# Mutating an antibody Fv against an ArsC family transcriptional regulator

The target is a bacterial ArsC family transcriptional regulator: MTTVFGIKNCDTLKKALKWLDNQGIDYQYHDYRKDGLDAQMLQTFVAELGWEALINKRGTTYRQLSDEQKAHLDQASAIAIMLDNPAIIKRPLLVHKGSYYLGFKENQYADIFA

The starting Fv, with heavy (HC) and light (LC) chains each numbered sequentially: VH: QVQLVQSGAEVKKPGSSVKVSCKASGGSILYAPISWVRQAPGQGLEWMGWIVPGFGAENYAQKFQGRVIITADESSNTAYMELNSLKSEDTAVYYCAKLEFKVKKSGGKFDLQTSYIWGQGTMVTVSS VL: DIVLTQTPLSLPVSLGDQASISCRSSQSFVDSSGNTYLHWYLQKPGQSPKLLIYKVSNRASGVPDRFSGSGSGTDFTLKISRVEAEDLGVYFCSQHDFLLPITFGAGTKLELK

Here is the predicted structure of the unmutated complex.
Amino acid sequence: MTTVFGIKNCDTLKKALKWLDNQGIDYQYHDYRKDGLDAQMLQTFVAELGWEALINKRGTTYRQLSDEQKAHLDQASAIAIMLDNPAIIKRPLLVHKGSYYLGFKENQYADIFA
Amino acid sequence: QVQLVQSGAEVKKPGSSVKVSCKASGGSILYAPISWVRQAPGQGLEWMGWIVPGFGAENYAQKFQGRVIITADESSNTAYMELNSLKSEDTAVYYCAKLEFKVKKSGGKFDLQTSYIWGQGTMVTVSS
Amino acid sequence: DIVLTQTPLSLPVSLGDQASISCRSSQSFVDSSGNTYLHWYLQKPGQSPKLLIYKVSNRASGVPDRFSGSGSGTDFTLKISRVEAEDLGVYFCSQHDFLLPITFGAGTKLELK
Repeated sequence: MTTVFGIKNCDTLKKALKWLDNQGIDYQYHDYRKDGLDAQMLQTFVAELGWEALINKRGTTYRQLSDEQKAHLDQASAIAIMLDNPAIIKRPLLVHKGSYYLGFKENQYADIFA
Repeated sequence: QVQLVQSGAEVKKPGSSVKVSCKASGGSILYAPISWVRQAPGQGLEWMGWIVPGFGAENYAQKFQGRVIITADESSNTAYMELNSLKSEDTAVYYCAKLEFKVKKSGGKFDLQTSYIWGQGTMVTVSS
Repeated sequence: DIVLTQTPLSLPVSLGDQASISCRSSQSFVDSSGNTYLHWYLQKPGQSPKLLIYKVSNRASGVPDRFSGSGSGTDFTLKISRVEAEDLGVYFCSQHDFLLPITFGAGTKLELK
């Protein structure tokens, strides 16, 4: 089973989905805003990848966090922030054959699906 | 809140199979582990395996590998445990349990609260 | 694999007594966030297990404050400050992280003298 998680209007996500289409790979796309996001889903991602890896620190959403929020980030507060602000989650997130991957690079996806 | 309702008690002969159902209401079974745990009379709790249906992930205890099959049906929000080649030693109460997470804010701090929600149990008796 | 060893296996008490139950693990399992997924359950006769304490020391919703959990590393303790009749039953420590196998201690039967 292959599932790609993200939100629409992301260039990196579009590139990933286009690459999968071009390779003829069957996948499901799960949009956090359209299809849902909850603590159970996020805890699965956190358990596999770590909460720090999931936070996009280079985006506007992260930069809008207070200094106190940034200094006191932990697993629980990170999940709370991701639930309220799905755009802070690094995307795409790929689940393939029980393995979890963040971001998109063509050479990495070529290795994953080889 | 989430509730788990299991199928009724069963009496089985050695060598047969049993399939126990676990229907969830008040929450989806897709993205958290559904575990199966059994308890023989007068004995402790024994984990059999789990499934995370939405991710196609599963894990079985080595003792049950090859005899237990854990499945789920998304449309009915129901998990199943099938145990094959039954022996008298398989007489037990079989529980399903779903892991629940809740993020709580108290005094300006966040905490990740964890609770298992347990089904009522299903007695399976294996007798000749 | 983690092995959980409970002591004692049987704990006779009088109502109003303090009770203390030990759980030792074969190895430490603290995650990078400082969480230890060591939990305590009570199972009364004919009932499914009920969560009392999660992550070493946190009381589950509806659990009286006479129950407390403590510990670190590989040594964990459940205490009952004043045993009531409704507290009788079998207590299990358990390790469960989200995607790992569940591990249970053998249980401690809390019973009247």

The structures and binding effects described here all come from prediction; none has been measured.

## Round 1: HC Y31L/LC F98L

Putting in two leucines, HC Y31L/LC F98L, is predicted to weaken binding, so the starting Fv remains the current lead. HC Y31, in CDR-H1, rests against target M41 and has a backbone hydrogen bond with T44. LC F98, in CDR-L3, covers Q43, T44 and A47 on the same target helix. The mutant cannot be placed reliably, so the loss of aromatic surface is only a plausible explanation.

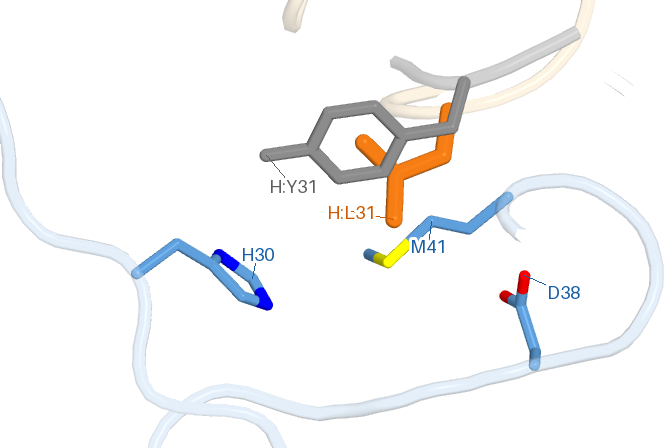
HC Y31L, with the old side chain gray, the new one orange, and target H30, D38 and M41 blue. These views use one predicted model apiece and draw its polar contacts as dashes; the text counts only contacts that most of the models share.

## Round 2: LC F98Y/L99V

LC F98Y/L99V is expected to hurt and is dropped. The original CDR-L3 pair runs along the target helix, phenylalanine over Q43, T44 and A47, and leucine against E48. With no dependable model of the mutant complex, the added hydroxyl and the shorter branched side chain are both suspects.

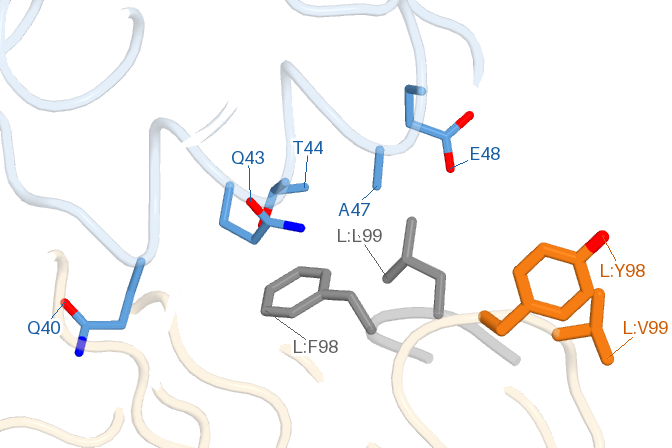
LC F98Y/L99V superimposed on the earlier pose, with target Q40, Q43, T44, A47 and E48.

## Round 3: LC L99F

On its own, LC L99F weakens predicted binding, and the leucine stays. A ring may be too bulky for the spot beside target E48, although the mutant's placement is too uncertain to show a clash.

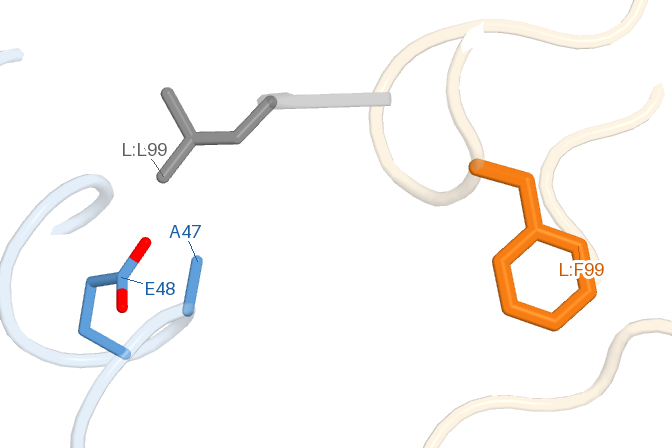
LC L99F overlaid on the earlier pose, with target A47 and E48.

## Round 4: HC F101L

HC F101L is predicted to strengthen binding and becomes the current lead. In CDR-H3, the phenylalanine lies against target Q40 and Q43, with a backbone hydrogen bond to Q40. Leucine loses that bond but keeps both neighbours and adds A39. Nearby, HC L112 gains target A76 and LC F98 gains target Q40, while HC V103 loses target I79. The smaller side chain may let the loops settle more comfortably against the helices.

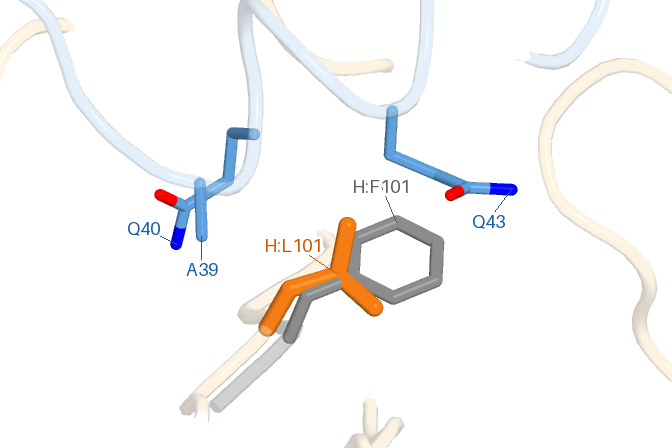
HC F101L with target A39, Q40 and Q43.

## Round 5: HC L112V/LC L99H

The pair HC L112V/LC L99H is expected to hurt badly and is discarded. HC L112, in CDR-H3, reaches Q75, A76 and I79 on a second target helix, and LC L99 meets target E48. Valine shortens one side chain and histidine makes the other polar. Either could matter, but no trustworthy mutant structure emerges to settle it.

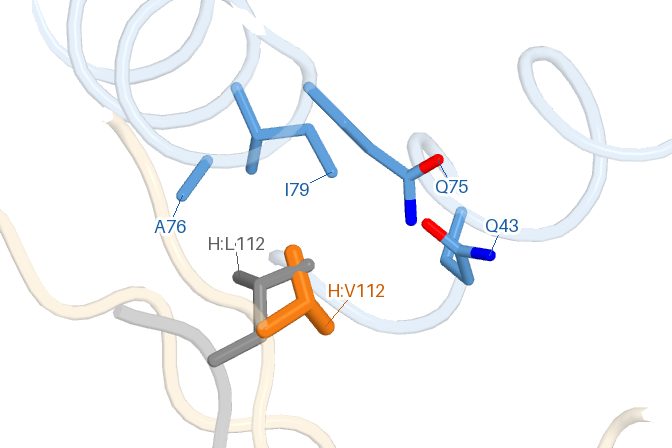
HC L112V superimposed on the earlier pose, with target Q43, Q75, A76 and I79.

## Round 6: HC L30T/F110Y

HC L30T/F110Y is expected to help, and both mutations are carried forward. The CDR-H3 tyrosine covers target A76, S77 and A80 just as phenylalanine does, while HC position 30, in CDR-H1, has no consistent target partner in either form. Elsewhere, HC L99 gains a backbone hydrogen bond to target Q40. That may contribute, but neither mutation can take the credit alone.

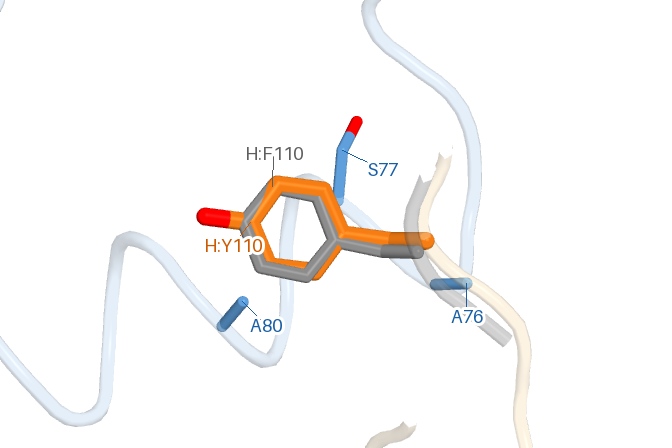
HC F110Y with target A76, S77 and A80.

## Round 7: HC Y110M/L112V

With HC Y110M/L112V, predicted binding weakens sharply, so the current lead stands. Between them, the tyrosine and leucine cover target Q75, A76, S77, I79 and A80. The mutant has no well-defined binding position; perhaps trimming both side chains leaves too little surface to hold this helix.

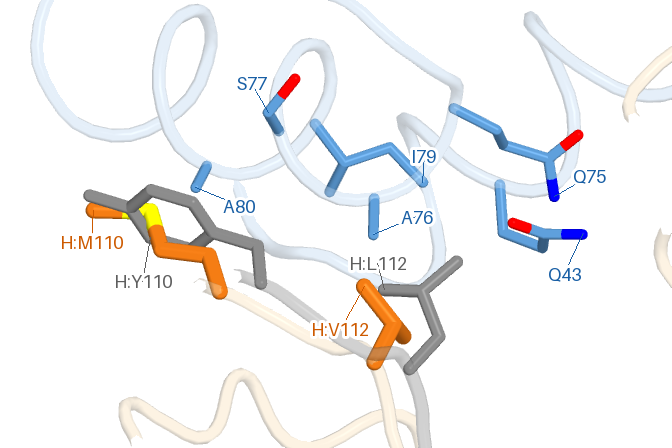
HC Y110M/L112V with target Q43, Q75, A76, S77, I79 and A80.

## Round 8: HC T114E

HC T114E strengthens predicted binding and joins the current lead. Neither threonine nor glutamate at this CDR-H3 position makes lasting contact with the target. Meanwhile, HC L112 loses target Q75, and LC L99 no longer sits firmly against target E48. The contacts do not explain the gain.

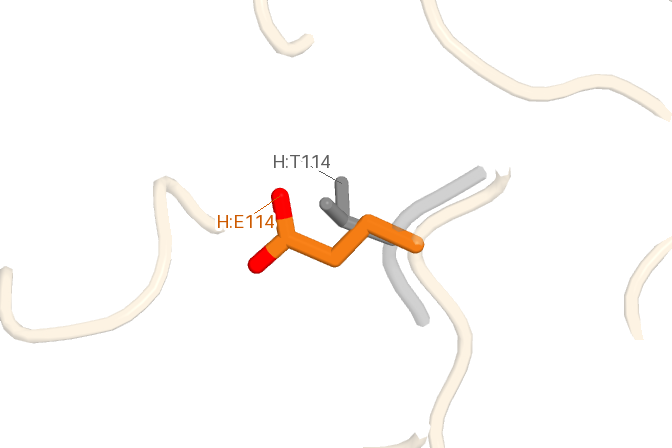
HC T114E, with no target residue near enough to draw.

## Round 9: HC L112I

Exchanging isomers, HC L112I, leaves predicted binding about the same, and leucine is retained. Both side chains meet target A76 and I79, suggesting that this spot tolerates different branching when hydrophobic bulk is preserved.

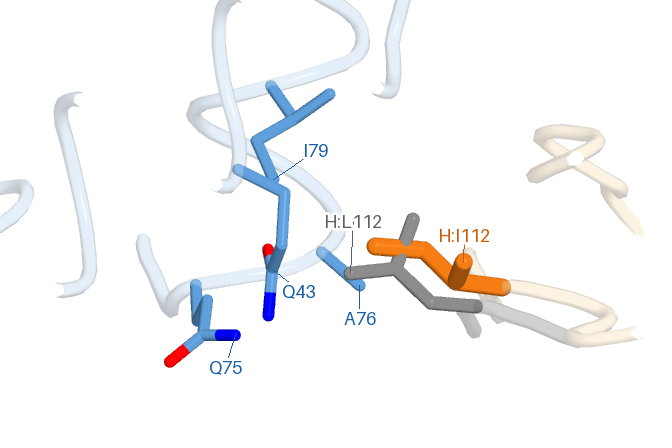
HC L112I with target Q43, Q75, A76 and I79.

## Round 10: HC L99V/LC L99D

HC L99V/LC L99D is predicted to weaken binding greatly and is not kept. In CDR-H3, the backbone hydrogen bond from HC L99 to target Q40 gives way to a glancing contact. LC L99 only grazes target T44, A47 and E48, but aspartate brings a negative charge close to E48, where repulsion is likely. LC F98 also loses target Q40 and T44, although HC P33 picks up Q40. Both mutations may contribute.

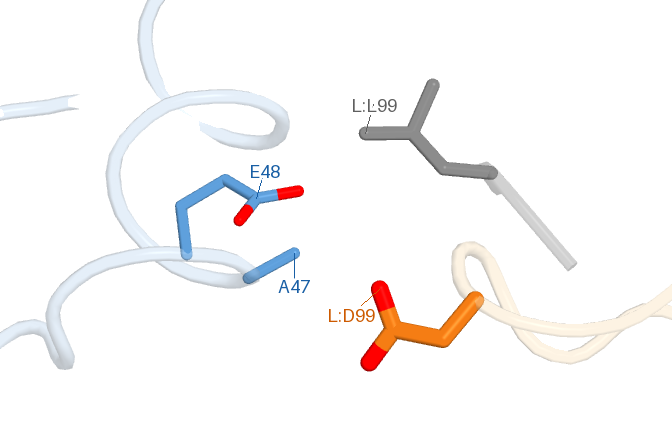
LC L99D with target A47 and E48, the old binder overlaid on the new pose.

## Round 11: HC F55S/D111I

A large loss of binding is predicted for HC F55S/D111I, leaving the current lead unchanged. HC F55, in CDR-H2, sits in a mostly hydrophobic patch of target F5, T44, F45 and V95. Serine gives that up and merely brushes G98 and Y100. HC position 111 skims target A76 before and after. Contacts shift elsewhere too, but the missing ring seems the likeliest cause, even though this pair does not isolate it.

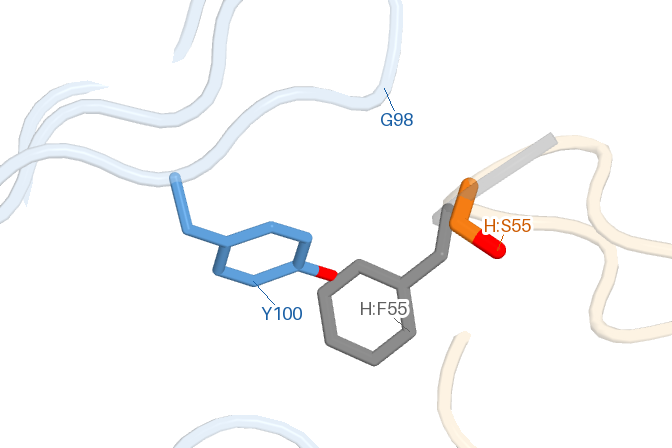
HC F55S with target G98 and Y100, the old binder overlaid on the new pose.

## Round 12: HC Y31F

HC Y31F is expected to make little difference and is not adopted. In the current lead, the tyrosine lies against target F5, H30 and M41, and phenylalanine does the same. The hydroxyl appears dispensable.

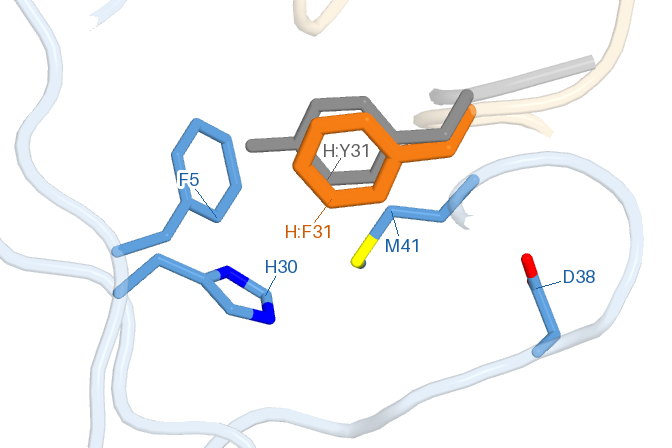
HC Y31F with target F5, H30, D38 and M41.

## Round 13: HC Y110Q

Predicted binding weakens with HC Y110Q, so tyrosine stays. Glutamine still reaches target A76, S77 and A80, so no lost partner explains the result. A rigid, flat ring probably covers these small helical side chains better than a flexible amide does.

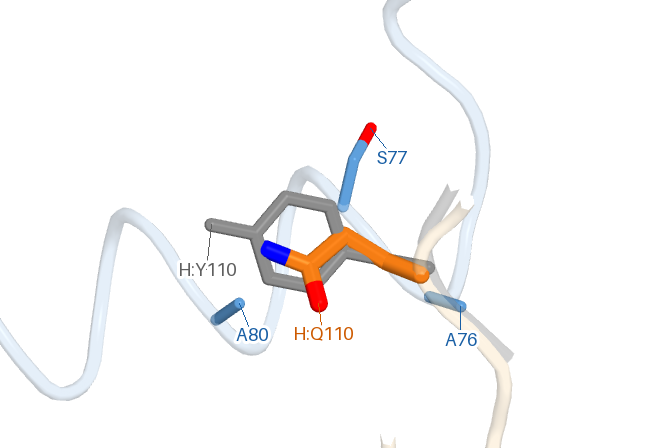
HC Y110Q with target A76, S77 and A80.

## Round 14: HC Y31I

HC Y31I is expected to hurt severely and is set aside. Isoleucine keeps target M41 and makes a backbone hydrogen bond to T44, but loses the tyrosine's contacts with F5 and H30. Since phenylalanine is tolerated here, the position seems to need an aromatic ring's reach and shape to engage those target rings.

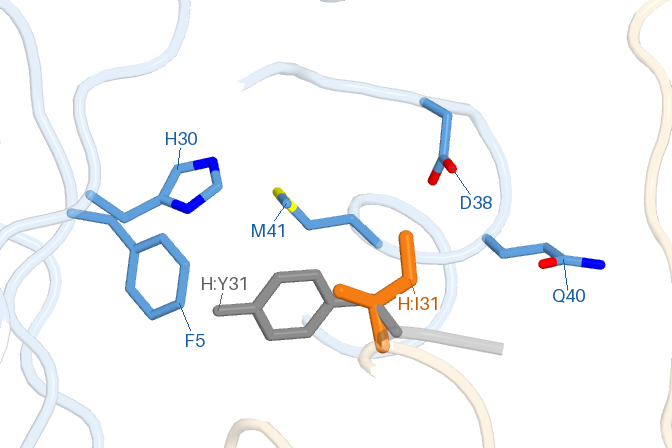
HC Y31I with target F5, H30, D38, Q40 and M41.

## Round 15: HC F55Y/Y110K

For HC F55Y/Y110K, the prediction is much weaker binding, and neither mutation is retained. The new tyrosine keeps target F5, T44 and F45 but loses V95, while lysine still spans A76, S77 and A80. A hydroxyl may sit poorly in the hydrophobic patch, and a charged, flexible chain may be a poor substitute for a ring. Their effects cannot be separated.

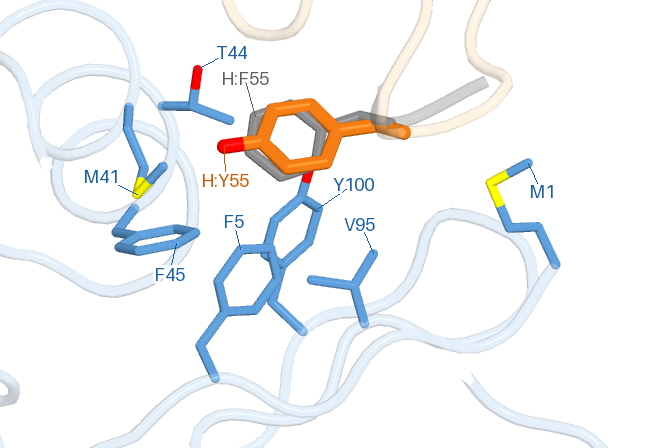
HC F55Y with target M1, F5, M41, T44, F45, V95 and Y100.

## Round 16: LC F98N

LC F98N is expected to hurt, so the current lead keeps its phenylalanine. The ring lies across target Q40, Q43 and T44, whereas asparagine forms hydrogen bonds to Q40 and T44. Such bonds compete with water and apparently do not repay the lost packing.

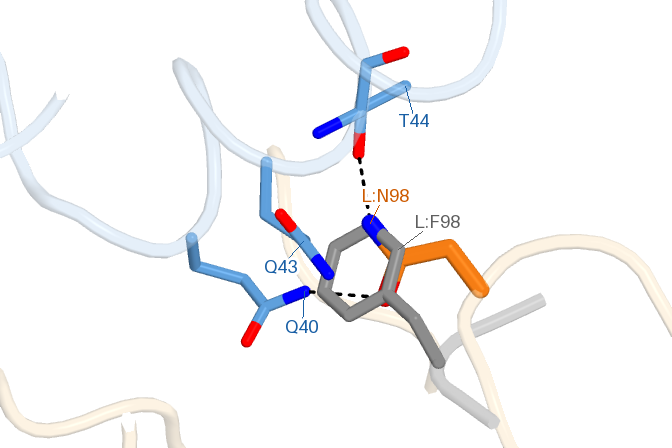
LC F98N with target Q40, Q43 and T44.

## Round 17: HC P33I/V52I

HC P33I/V52I is predicted to strengthen binding, and both mutations are kept. Neither original residue engages the target consistently. HC I33, in CDR-H1, still does not, while HC I52, in CDR-H2, just reaches target T44. HC A32 loses its contact with target Q40. These small changes do not account for the gain, which might instead reflect better support for the loops.

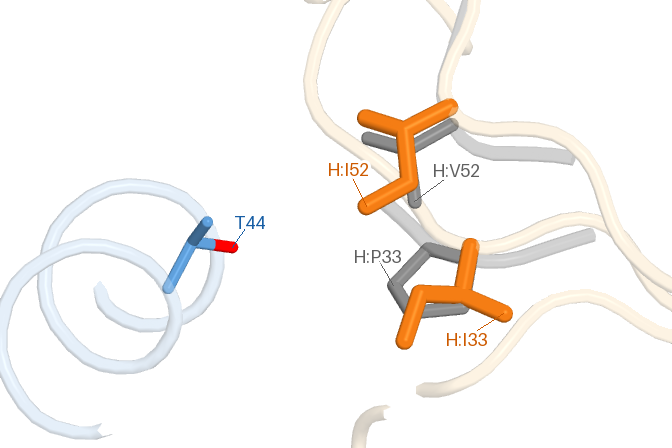
HC P33I/V52I with target T44.

## The final design

The best design overall carries HC L30T/P33I/V52I/F101L/F110Y/T114E and an unchanged LC. It is predicted to bind far better than the starting Fv, and its interface is modelled with confidence.

Its sequence: VH: QVQLVQSGAEVKKPGSSVKVSCKASGGSITYAIISWVRQAPGQGLEWMGWIIPGFGAENYAQKFQGRVIITADESSNTAYMELNSLKSEDTAVYYCAKLELKVKKSGGKYDLQESYIWGQGTMVTVSS VL: DIVLTQTPLSLPVSLGDQASISCRSSQSFVDSSGNTYLHWYLQKPGQSPKLLIYKVSNRASGVPDRFSGSGSGTDFTLKISRVEAEDLGVYFCSQHDFLLPITFGAGTKLELK

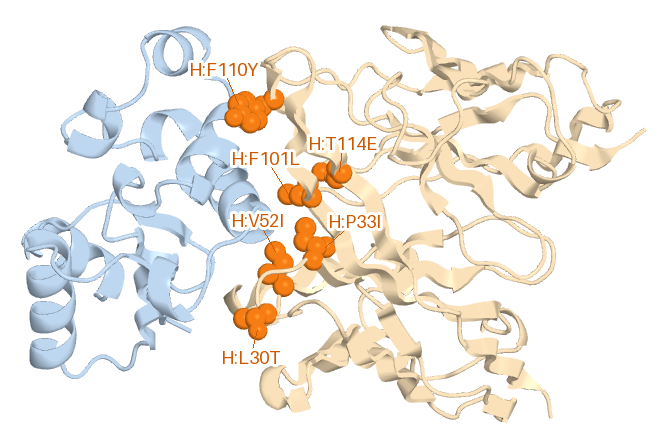
The final complex, with the target pale blue, the binder pale orange, and side chains that differ from the start as orange spheres.

## What this target wants from a binder

The predictions favor aromatic rings around target F5. Tyrosine or phenylalanine suits HC position 31, against target F5, H30 and M41, and phenylalanine suits HC position 55, against target F5, T44, F45 and V95.

On the helix carrying target Q40, they favor leucine over phenylalanine at HC position 101, along with LC F98 across target Q43 and T44 and the backbone hydrogen bond from HC L99. On the second helix, they favor a ring at HC position 110 over target A76, S77 and A80, and leucine or isoleucine at HC position 112 against target A76 and I79, with HC V103 beside target A80. Positions with little direct contact also deserve attention, as HC T114E shows.

The predictions argue against replacing the rings at HC positions 31 and 110 or LC position 98 with nonaromatic side chains, and against phenylalanine at LC position 99. On the less certain evidence of paired mutations, they also discourage serine or tyrosine at HC position 55, valine at HC positions 99 and 112, and a negative charge beside target E48.